# Shaping a nanobody against ParE

An arginine stands out from a helix of ParE, a plasmid stabilization system protein from Burkholderiales. Its long stem offers a packing surface and its charged tip offers hydrogen bonds, with hydrophobic and acidic residues close by.

The target, ParE: MPFEVHLEKPAQRDLRLAFEWYEAKQTGLGAELLRSVAALVELLSRDPQRFRRGLGAYRSAKLRRFPYALHYRIEGQHVHVLACVHFRQSPDRWPGA

The starting binder, a 119-residue nanobody: QVQLQESGGGLVQAGGSLRLSCAASGYDFRSSVEAWYRQAPGKEREFVAAIFGKVFIIYADSVKGRFTISRDNAKNTVYLQMNSLKPEDTAVYYCAAYDYISGRTYIYWGQGTQVTVSS

Structure prediction before any mutation:
């Protein structure tokens, strides 16, 4: 049975900022970012344990074409995506909230 | 041929509401990113909202909490519910579709619908 994936408000904000940034660079790149995130979310809905647990209960899954990672946790049959951040950033910019 | 037709614009008093619709045809609506942009006189076109699938909904900060984007896949239609309208929301609103064909993303634009918010 697939997991239900939720993009939490901090992740929604991260995605908006990334989308707008890529659209400003080239029309269509933001849409490609969204497609890449969607493909990864689909993978998480089937196999959220594929990516190793990091510090605490959080896991990190990198996007294929973009230098971003989704940070998420698993609760029962739910996957909570809490951030979508540029993985060249310092870990202390990793959202705790 | 790709067609995007906006409707629902008009004149409304500040604090009021409008619902915009964008009827889409000629592309794979279900697999596309659908978006609303707006352009006020003398300003650059700016992002308002986007939707992809069920879970990917994005809003510009200036409209968050007041506007709601939604879609009806059976009718190939995207909606923008605009509540608590302000004079600064006055603009031509454009429906946009990001269609992905053979490894390339194409953007299509509607003709636009005027929204005028009077104080």
């Amino acid at each position: 049975m697939p997991f239900e994936v939720h993009l939490e408000k901090p992740a929604q904000r991260d995605l908006r900022l990334a989308f707008e940034w890529y659209e400003a660079k080239q029309t269509g790149l933001g849409a490609e970012l969204l497609r890449s995130v969607a493909a990864l979310v689909e993978l998480l809905s089937r196999d959220p344990q594929r990516f190793r647990r990091g510090l605490g209960a959080y896991r990190s899954a990198k996007l294929r074409r973009f230098p971003y990672a989704l940070h998420y946790r698993i609760e029962g049959q739910h996957v909570h995506v809490l951030a979508c951040v540029h993985f060249r950033q310092s870990p202390d910019r990793w959202p705790g909230a | 041929q790709v067609q995007l037709q906006e409707s629902g614009g008009g004149l409304v008093q500040a604090g009021g509401s409008l619902r915009l619709s964008c009827a889409a045809s000629g592309y794979d609506f279900r697999s596309s990113v659908e978006a609303w942009y707006r352009q006020a006189p003398g300003k650059e076109r700016e992002f308002v909202a986007a939707i992809f699938g069920k879970v990917f909904i994005i809003y510009a900060d200036s409209v968050k909490g007041r506007f709601t984007i939604s879609r009806d896949n059976a009718k190939n239609t995207v909606y923008l519910q605009m509540n608590s309208l302000k004079p600064e929301d006055t603009a031509v609103y454009y429906c946009a579709a990001y269609d992905y064909i053979s490894g390339r993303t194409y953007i299509y634009w509607g003709q636009g619908t005027q929204v005028t918010v009077s104080s």

That arginine is target Arg35. Numbering runs sequentially along each chain, without an antibody scheme. Every structure and outcome here is computed, and none is measured. Each candidate is built from and compared with the baseline, the best design so far.

## 1. Y98R and I107V

Q: In the binder's CDR3, Tyr98 lies against target Phe19, Glu23, Gly28 and Ala31, hydrogen-bonding to Glu23, while Ile107 meets target Thr27. How would you describe the impact of Y98R with I107V?

A: Strongly negative, most likely. No reliable pose emerges, so contacts cannot tell us why.

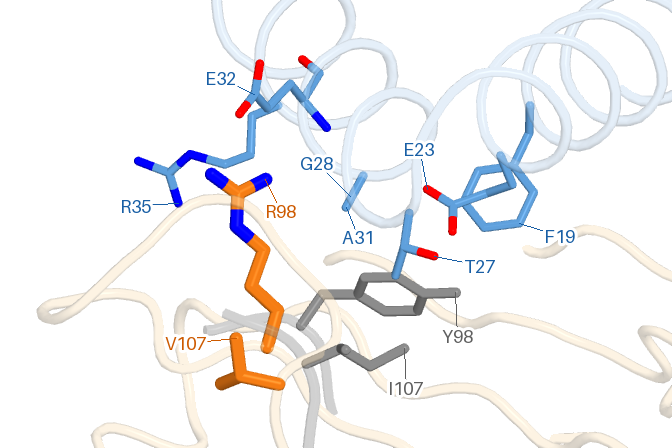
Y98R and I107V laid onto the earlier pose near target Phe19, Glu23 and Thr27, with old side chains gray, new ones orange and target residues blue. Each close-up shows one of several predicted models, with close polar atoms joined by dashes; the text goes by what most predictions agree on, which may be fewer bonds.

## 2. F56V and Y98R

Q: Binder Phe56, in CDR2, covers target Leu7, Val37, Ala38 and Val41, and Tyr98 sits by target Phe19 and Glu23. Should we worry that F56V with Y98R harms binding?

A: Yes, binding is predicted to worsen. The placement is uncertain, and neither change can be blamed alone.

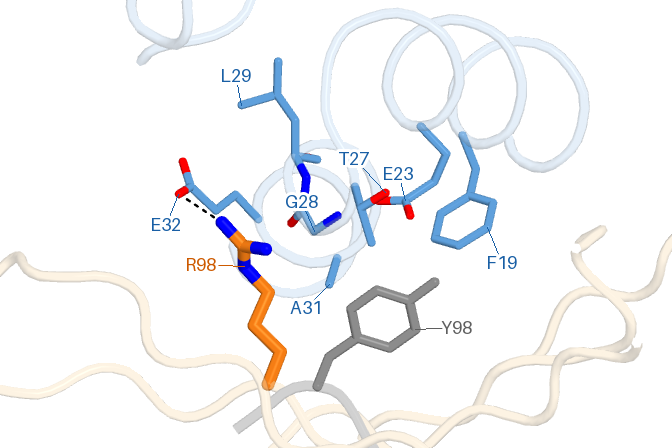
Y98R near target Phe19, Glu23 and Ala31.

## 3. D99I and Y100K

Q: In CDR3, Asp99 has no steady partner and Tyr100 leans on target Arg35. What do D99I and Y100K do to the interaction?

A: They are predicted to tighten it greatly, and this becomes the baseline. Both new residues only graze Arg35, while binder Thr105 gains a backbone hydrogen bond to target Glu32. The benefit may come from how the loop settles.

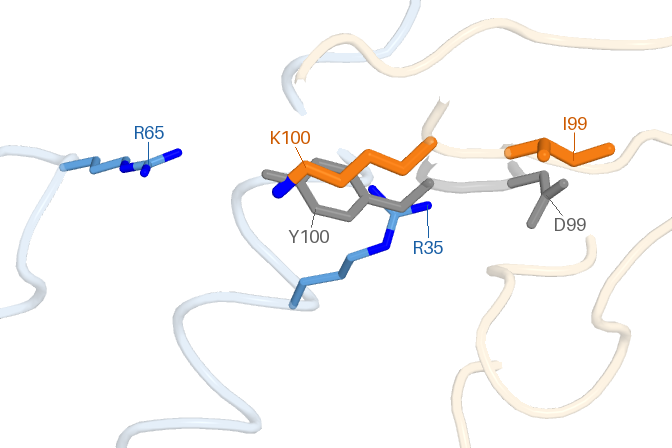
Y100K and D99I with target Arg35 and Arg65.

## 4. F52N, I58L and Y98F

Q: In CDR2, Phe52 rests on target Arg35 and Ala38, and Ile58 on target Arg16, Phe19 and Leu34. Binder Tyr98 hydrogen-bonds to target Glu23 and, through the backbone, Arg35. What happens to affinity with F52N, I58L and Y98F?

A: Predicted affinity falls sharply, with no dependable pose. Losing the ring at 52 or the hydroxyl at 98 could matter, but the three changes cannot be separated.

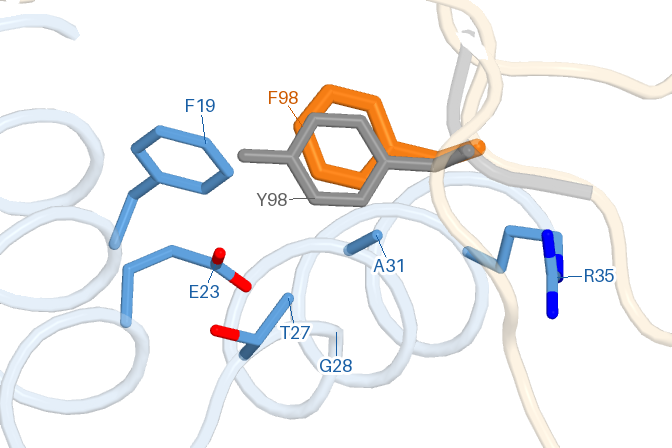
Y98F among target Phe19, Glu23 and Arg35.

## 5. F52D, G103N and T105Q

Q: Binder Phe52 meets target Arg35 and Ala38. In CDR3, Gly103 brushes target Glu32, while Thr105 touches target Gly28 and hydrogen-bonds to Glu32 and Arg35. True or false: the F52D, G103N, T105Q candidate binds less tightly than the baseline?

A: True, much less tightly by prediction. Its pose is unresolved, so any structural explanation is a guess.

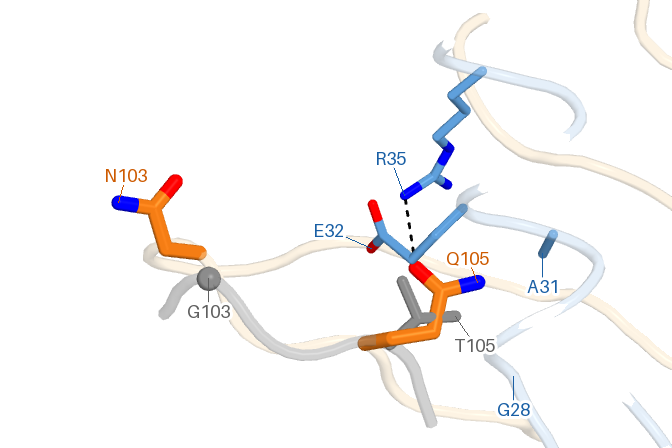
T105Q and G103N near target Gly28, Glu32 and Arg35.

## 6. Y98L and R104G

Q: Binder Tyr98 spans target Phe19, Glu23, Gly28 and Ala31, and CDR3's Arg104 skims target Gln26 and Glu32. What is the impact of Y98L with R104G?

A: Very negative, most likely. Leu98 reaches only target Ala31 and Glu32, and Gly104 has no steady contact. Binder Tyr37 picks up Glu23 while Phe52 leaves target Arg35, suggesting that the whole nanobody shifts.

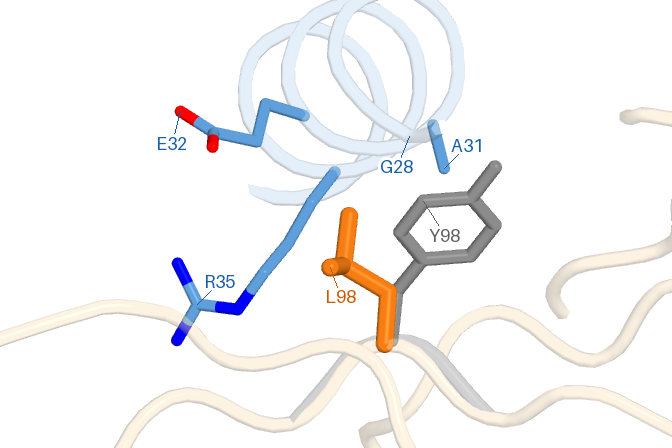
Y98L near target Ala31 and Glu32, with the old binder laid onto the new pose.

## 7. T105Y

Q: Binder Thr105 nestles against target Gly28 and Glu32, hydrogen-bonding to Glu32 and Arg35. Should T105Y worry us?

A: Yes, binding is predicted to worsen greatly. Tyr105 touches target Ala31, Glu32 and Arg35 and still bonds to Arg35, but the Glu32 hydrogen bonds disappear, as does binder Tyr98's backbone bond to Arg35. The ring probably carries its hydroxyl too far out to replace threonine's.

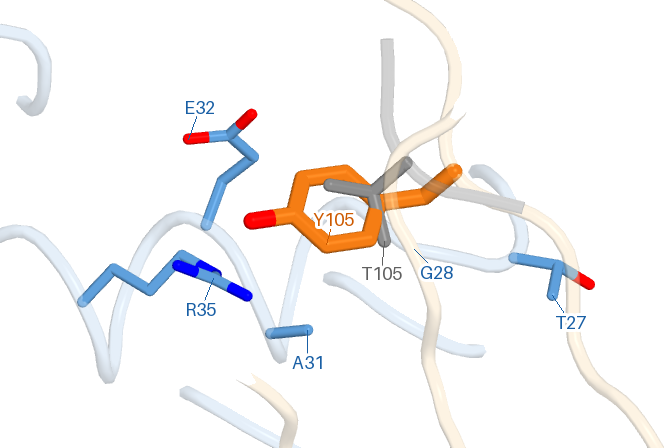
T105Y beside target Ala31, Glu32 and Arg35.

## 8. I58E, K100E and I107Q

Q: Binder Ile58 contacts target Arg16, Phe19 and Leu34, Lys100 grazes target Arg35, and Ile107 meets target Thr27. What do I58E, K100E and I107Q do to the interaction?

A: They are expected to loosen it severely, and no trustworthy pose appears. One possible cost is placing a charge against hydrophobic Phe19 and Leu34.

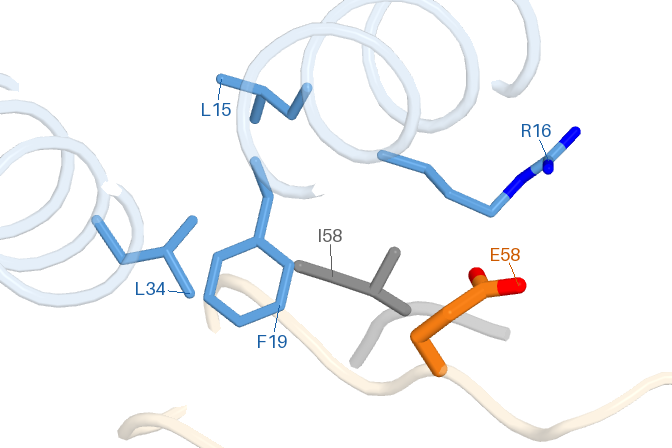
I58E with target Arg16, Phe19 and Leu34.

## 9. S31D and I58Y

Q: Ser31, in CDR1, lightly touches target Arg35, and binder Ile58 fits among target Arg16, Phe19 and Leu34. What happens to affinity with S31D and I58Y?

A: Computed affinity falls steeply. Asp31 stays peripheral, and Tyr58 keeps only Arg16. Binder Phe56 also loses target Val41, and Thr105 its backbone bond to target Glu32. Tyrosine may be too bulky for this spot, though Asp31 could share the blame.

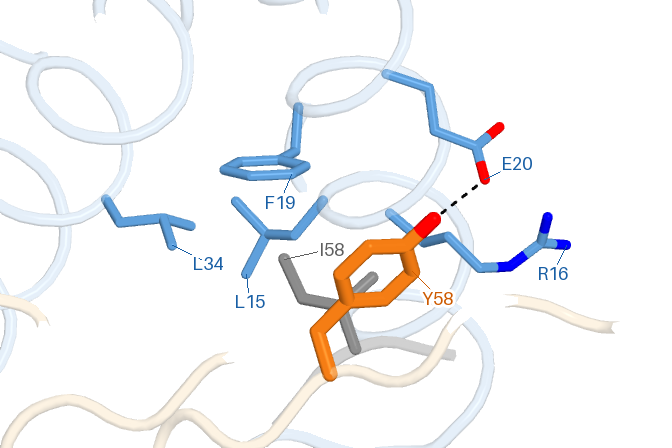
I58Y near target Arg16, Phe19 and Leu34.

## 10. I99E and I107N

Q: Binder Ile99 just reaches target Arg35, and Ile107 rests on target Thr27. True or false: I99E with I107N binds less tightly than the baseline?

A: True, as modelled. Glu99 forms no salt bridge with Arg35, and Asn107 scarcely meets Thr27. Some packing appears elsewhere, but binder Thr105 loses its backbone bond to target Glu32. The more polar loop may seat less well.

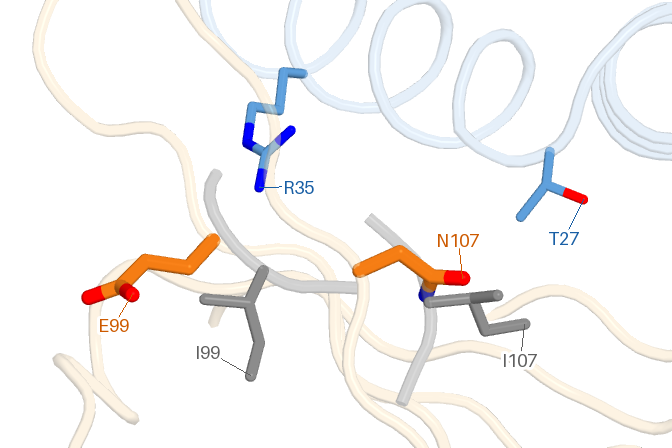
I107N and I99E with target Thr27 and Arg35.

## 11. V33Y, G103D and I107L

Q: The binder's Val33 (CDR1), Gly103 and Ile107 touch target Ala31, Glu32 (faintly) and Thr27, respectively. How would you describe the impact of V33Y, G103D and I107L?

A: Negative, most likely. Tyr33 reaches target Leu34 and Arg35, Asp103 has no steady partner, and Leu107 keeps Thr27. Binder Phe52 and Ile58 lose target Arg35 and Phe19, respectively, so the new ring may crowd its neighbors.

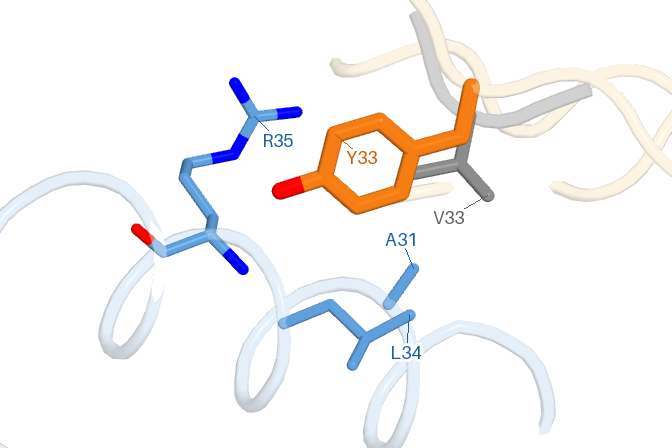
V33Y beside target Ala31, Leu34 and Arg35.

## 12. K100Y

Q: Binder Lys100 makes only glancing contact with target Arg35. Should we be concerned about K100Y?

A: Yes, binding is predicted to worsen. Tyr100 lies against Arg35, but binder Thr105 loses target Gly28, perhaps because the ring displaces the loop. This isolates part of candidate 3: alongside Ile99, lysine is favored over tyrosine.

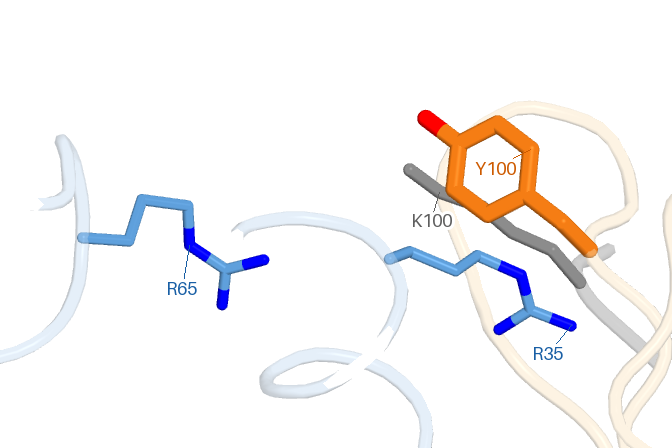
K100Y with target Arg35 and Arg65.

## 13. S31G and I99M

Q: Binder Ser31 and Ile99 both skim target Arg35. What do S31G and I99M do to the interaction?

A: They loosen it greatly in the prediction. Gly31 still skims Arg35, and Met99 has no steady contact. Binder Phe56 gains target Leu34, while Thr105 loses its backbone bond to target Glu32. These small shifts do not fully explain the drop.

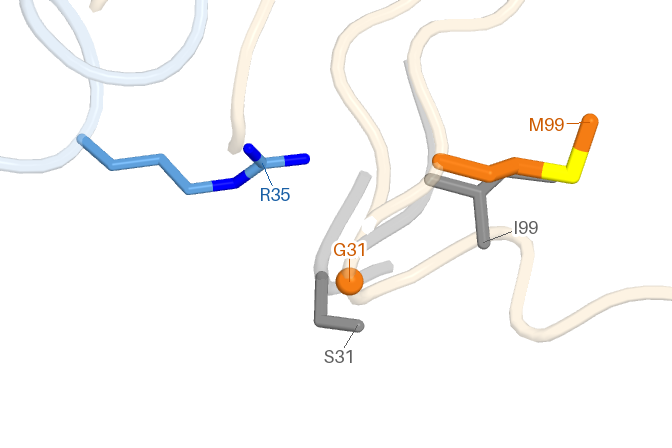
S31G and I99M near target Arg35.

## 14. F56L

Q: Binder Phe56 covers the hydrophobic patch of target Leu7, Val37, Ala38 and Val41. What happens to affinity when F56L is introduced?

A: Predicted affinity rises greatly, giving a new baseline. Leu56 sits on target Leu34, Val37 and Ala38, and binder Val55 takes over Leu7. A smaller, branched side chain probably fits the helix better while keeping the patch covered.

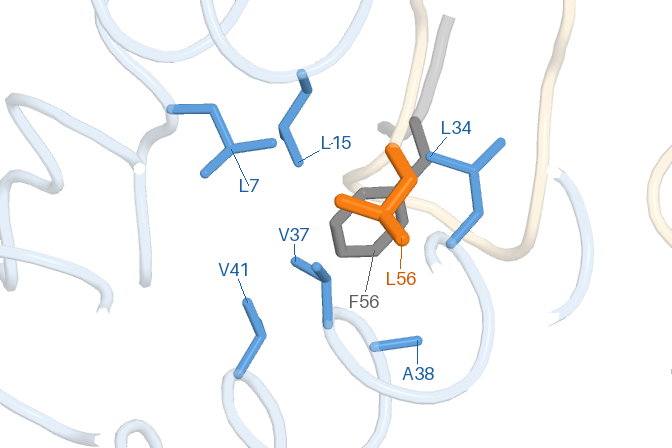
F56L among target Leu7, Leu34, Val37, Ala38 and Val41.

## 15. T105R

Q: Binder Thr105 still touches target Gly28 and hydrogen-bonds to Glu32 and Arg35. True or false: T105R binds less tightly than the baseline?

A: True, weaker binding is expected. Arg105 stays against Gly28 and Glu32 but makes none of those hydrogen bonds. A new salt bridge from binder Lys100 to Glu32 apparently fails to compensate.

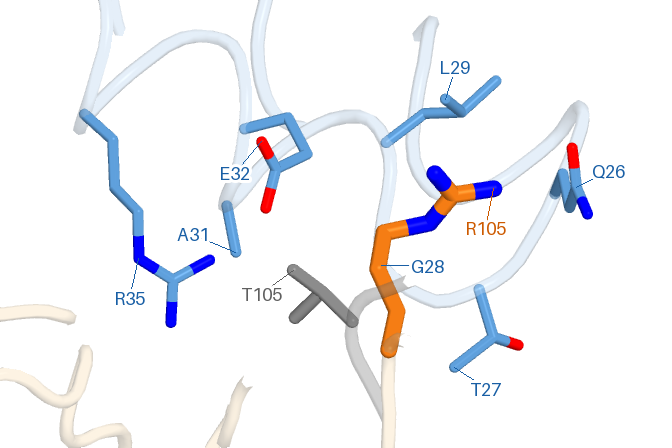
T105R near target Gly28, Glu32 and Arg35.

## 16. Y98R and I99W

Q: Binder Tyr98 lies by target Phe19 and Glu23, and Ile99 is at the fringe of the interface. What is the impact of Y98R with I99W?

A: Strongly negative, most likely. As with every Arg98 candidate, the pose is uncertain. Arginine may suit this position poorly, although it never appears alone.

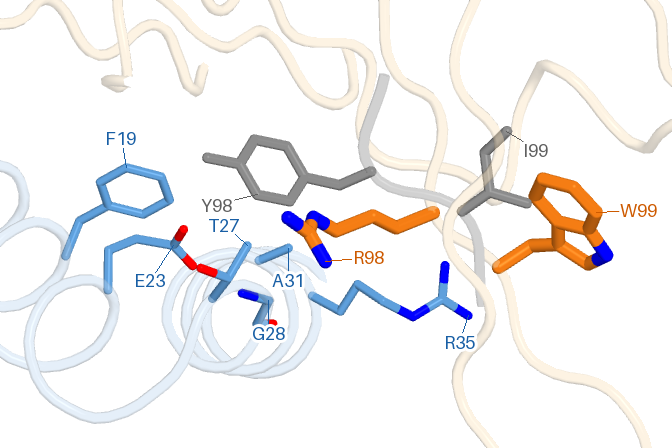
Y98R and I99W with target Phe19, Glu23 and Arg35.

## 17. F52Y, L56V and K100P

Q: Binder Phe52 meets target Arg35 and Ala38, Leu56 covers target Leu34, Val37 and Ala38, and Lys100 sits near the like charge of target Arg65. Should F52Y, L56V and K100P worry us?

A: No, they are predicted to enhance binding, and all three enter the baseline. Tyr52 and Val56 keep the same partners, and Pro100 rests on Arg35, though binder Tyr98 loses its backbone bond there. Proline may relieve repulsion and stiffen the loop, but the credit belongs to the set.

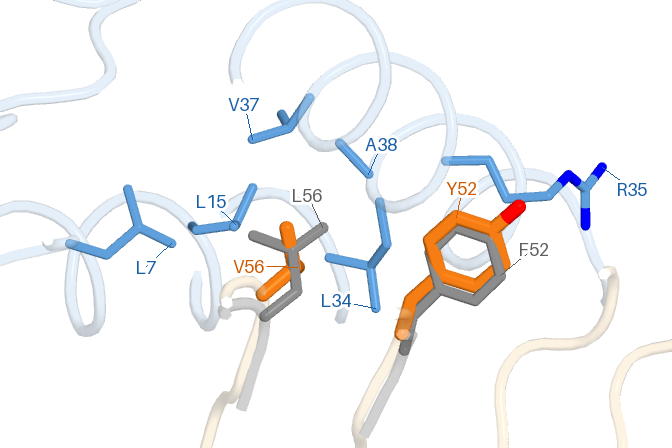
L56V and F52Y near target Leu34, Arg35, Val37 and Ala38.

## 18. Y98H

Q: Binder Tyr98 contacts target Phe19, Glu23, Gly28 and Ala31, with a hydrogen bond to Glu23. What does Y98H do to the interaction?

A: Nothing notable; the modelled interaction holds, and the baseline keeps tyrosine. His98 retains only Ala31, while framework Phe47 gains target Glu20. The contacts do not explain this tolerance, but the Glu23 bond seems dispensable here.

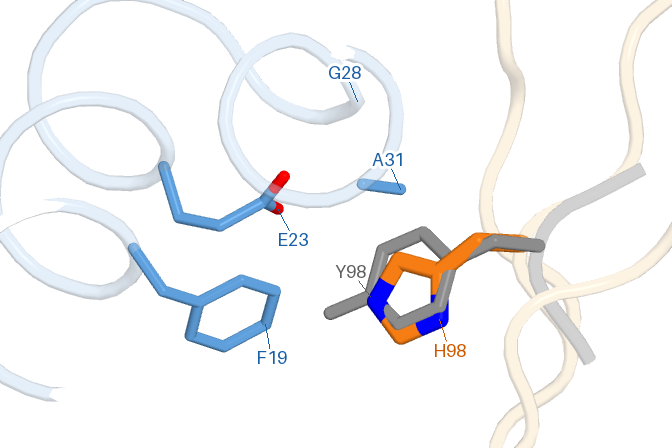
Y98H among target Phe19, Glu23, Gly28 and Ala31.

## What ParE wants from a binder

Candidate 17 is the best overall. It carries F52Y, F56V, D99I and Y100P relative to the start and is predicted to bind far better, with a confidently modelled interface.

Its sequence: QVQLQESGGGLVQAGGSLRLSCAASGYDFRSSVEAWYRQAPGKEREFVAAIYGKVVIIYADSVKGRFTISRDNAKNTVYLQMNSLKPEDTAVYYCAAYIPISGRTYIYWGQGTQVTVSS

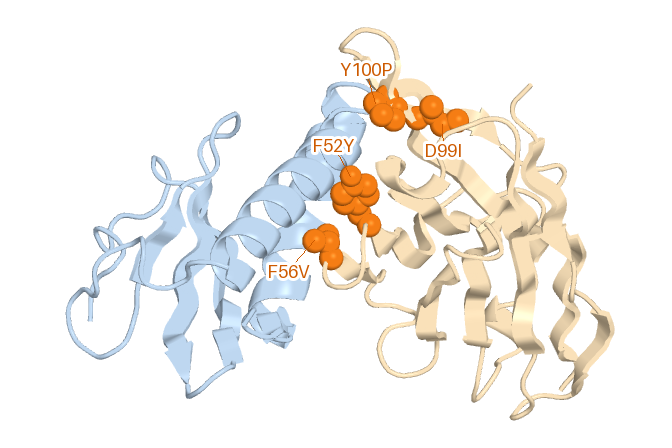
The final complex, with the target pale blue, the binder pale orange and side chains that differ from the start as orange spheres.

The predictions favor compact hydrophobic side chains over the target's nonpolar surface. Binder Val33, Val55, Val56 and Ile58 together cover target Leu7, Leu15, Phe19, Ala31, Leu34, Val37, Ala38 and Val41. At binder position 56, leucine clearly outperforms phenylalanine, and valine works in combination.

Around target Arg35, they favor an aromatic ring at binder position 52, lysine or (in combination) proline at 100, and threonine at 105, which hydrogen-bonds to both Arg35 and Glu32. Binder position 98 accepts tyrosine or histidine, and isoleucines remain at 99 and 107. Elsewhere, binder Phe47 and Tyr59 hold target Arg16, and Asp61 forms salt bridges with target Arg13 and Arg16, though no candidate varies these three.

The predictions argue against bulky replacements at binder position 105 and tyrosine at 100. Less certainly, because the changes come in groups, they disfavor arginine or leucine at 98, small polar residues at 52, and glutamate or tyrosine at 58.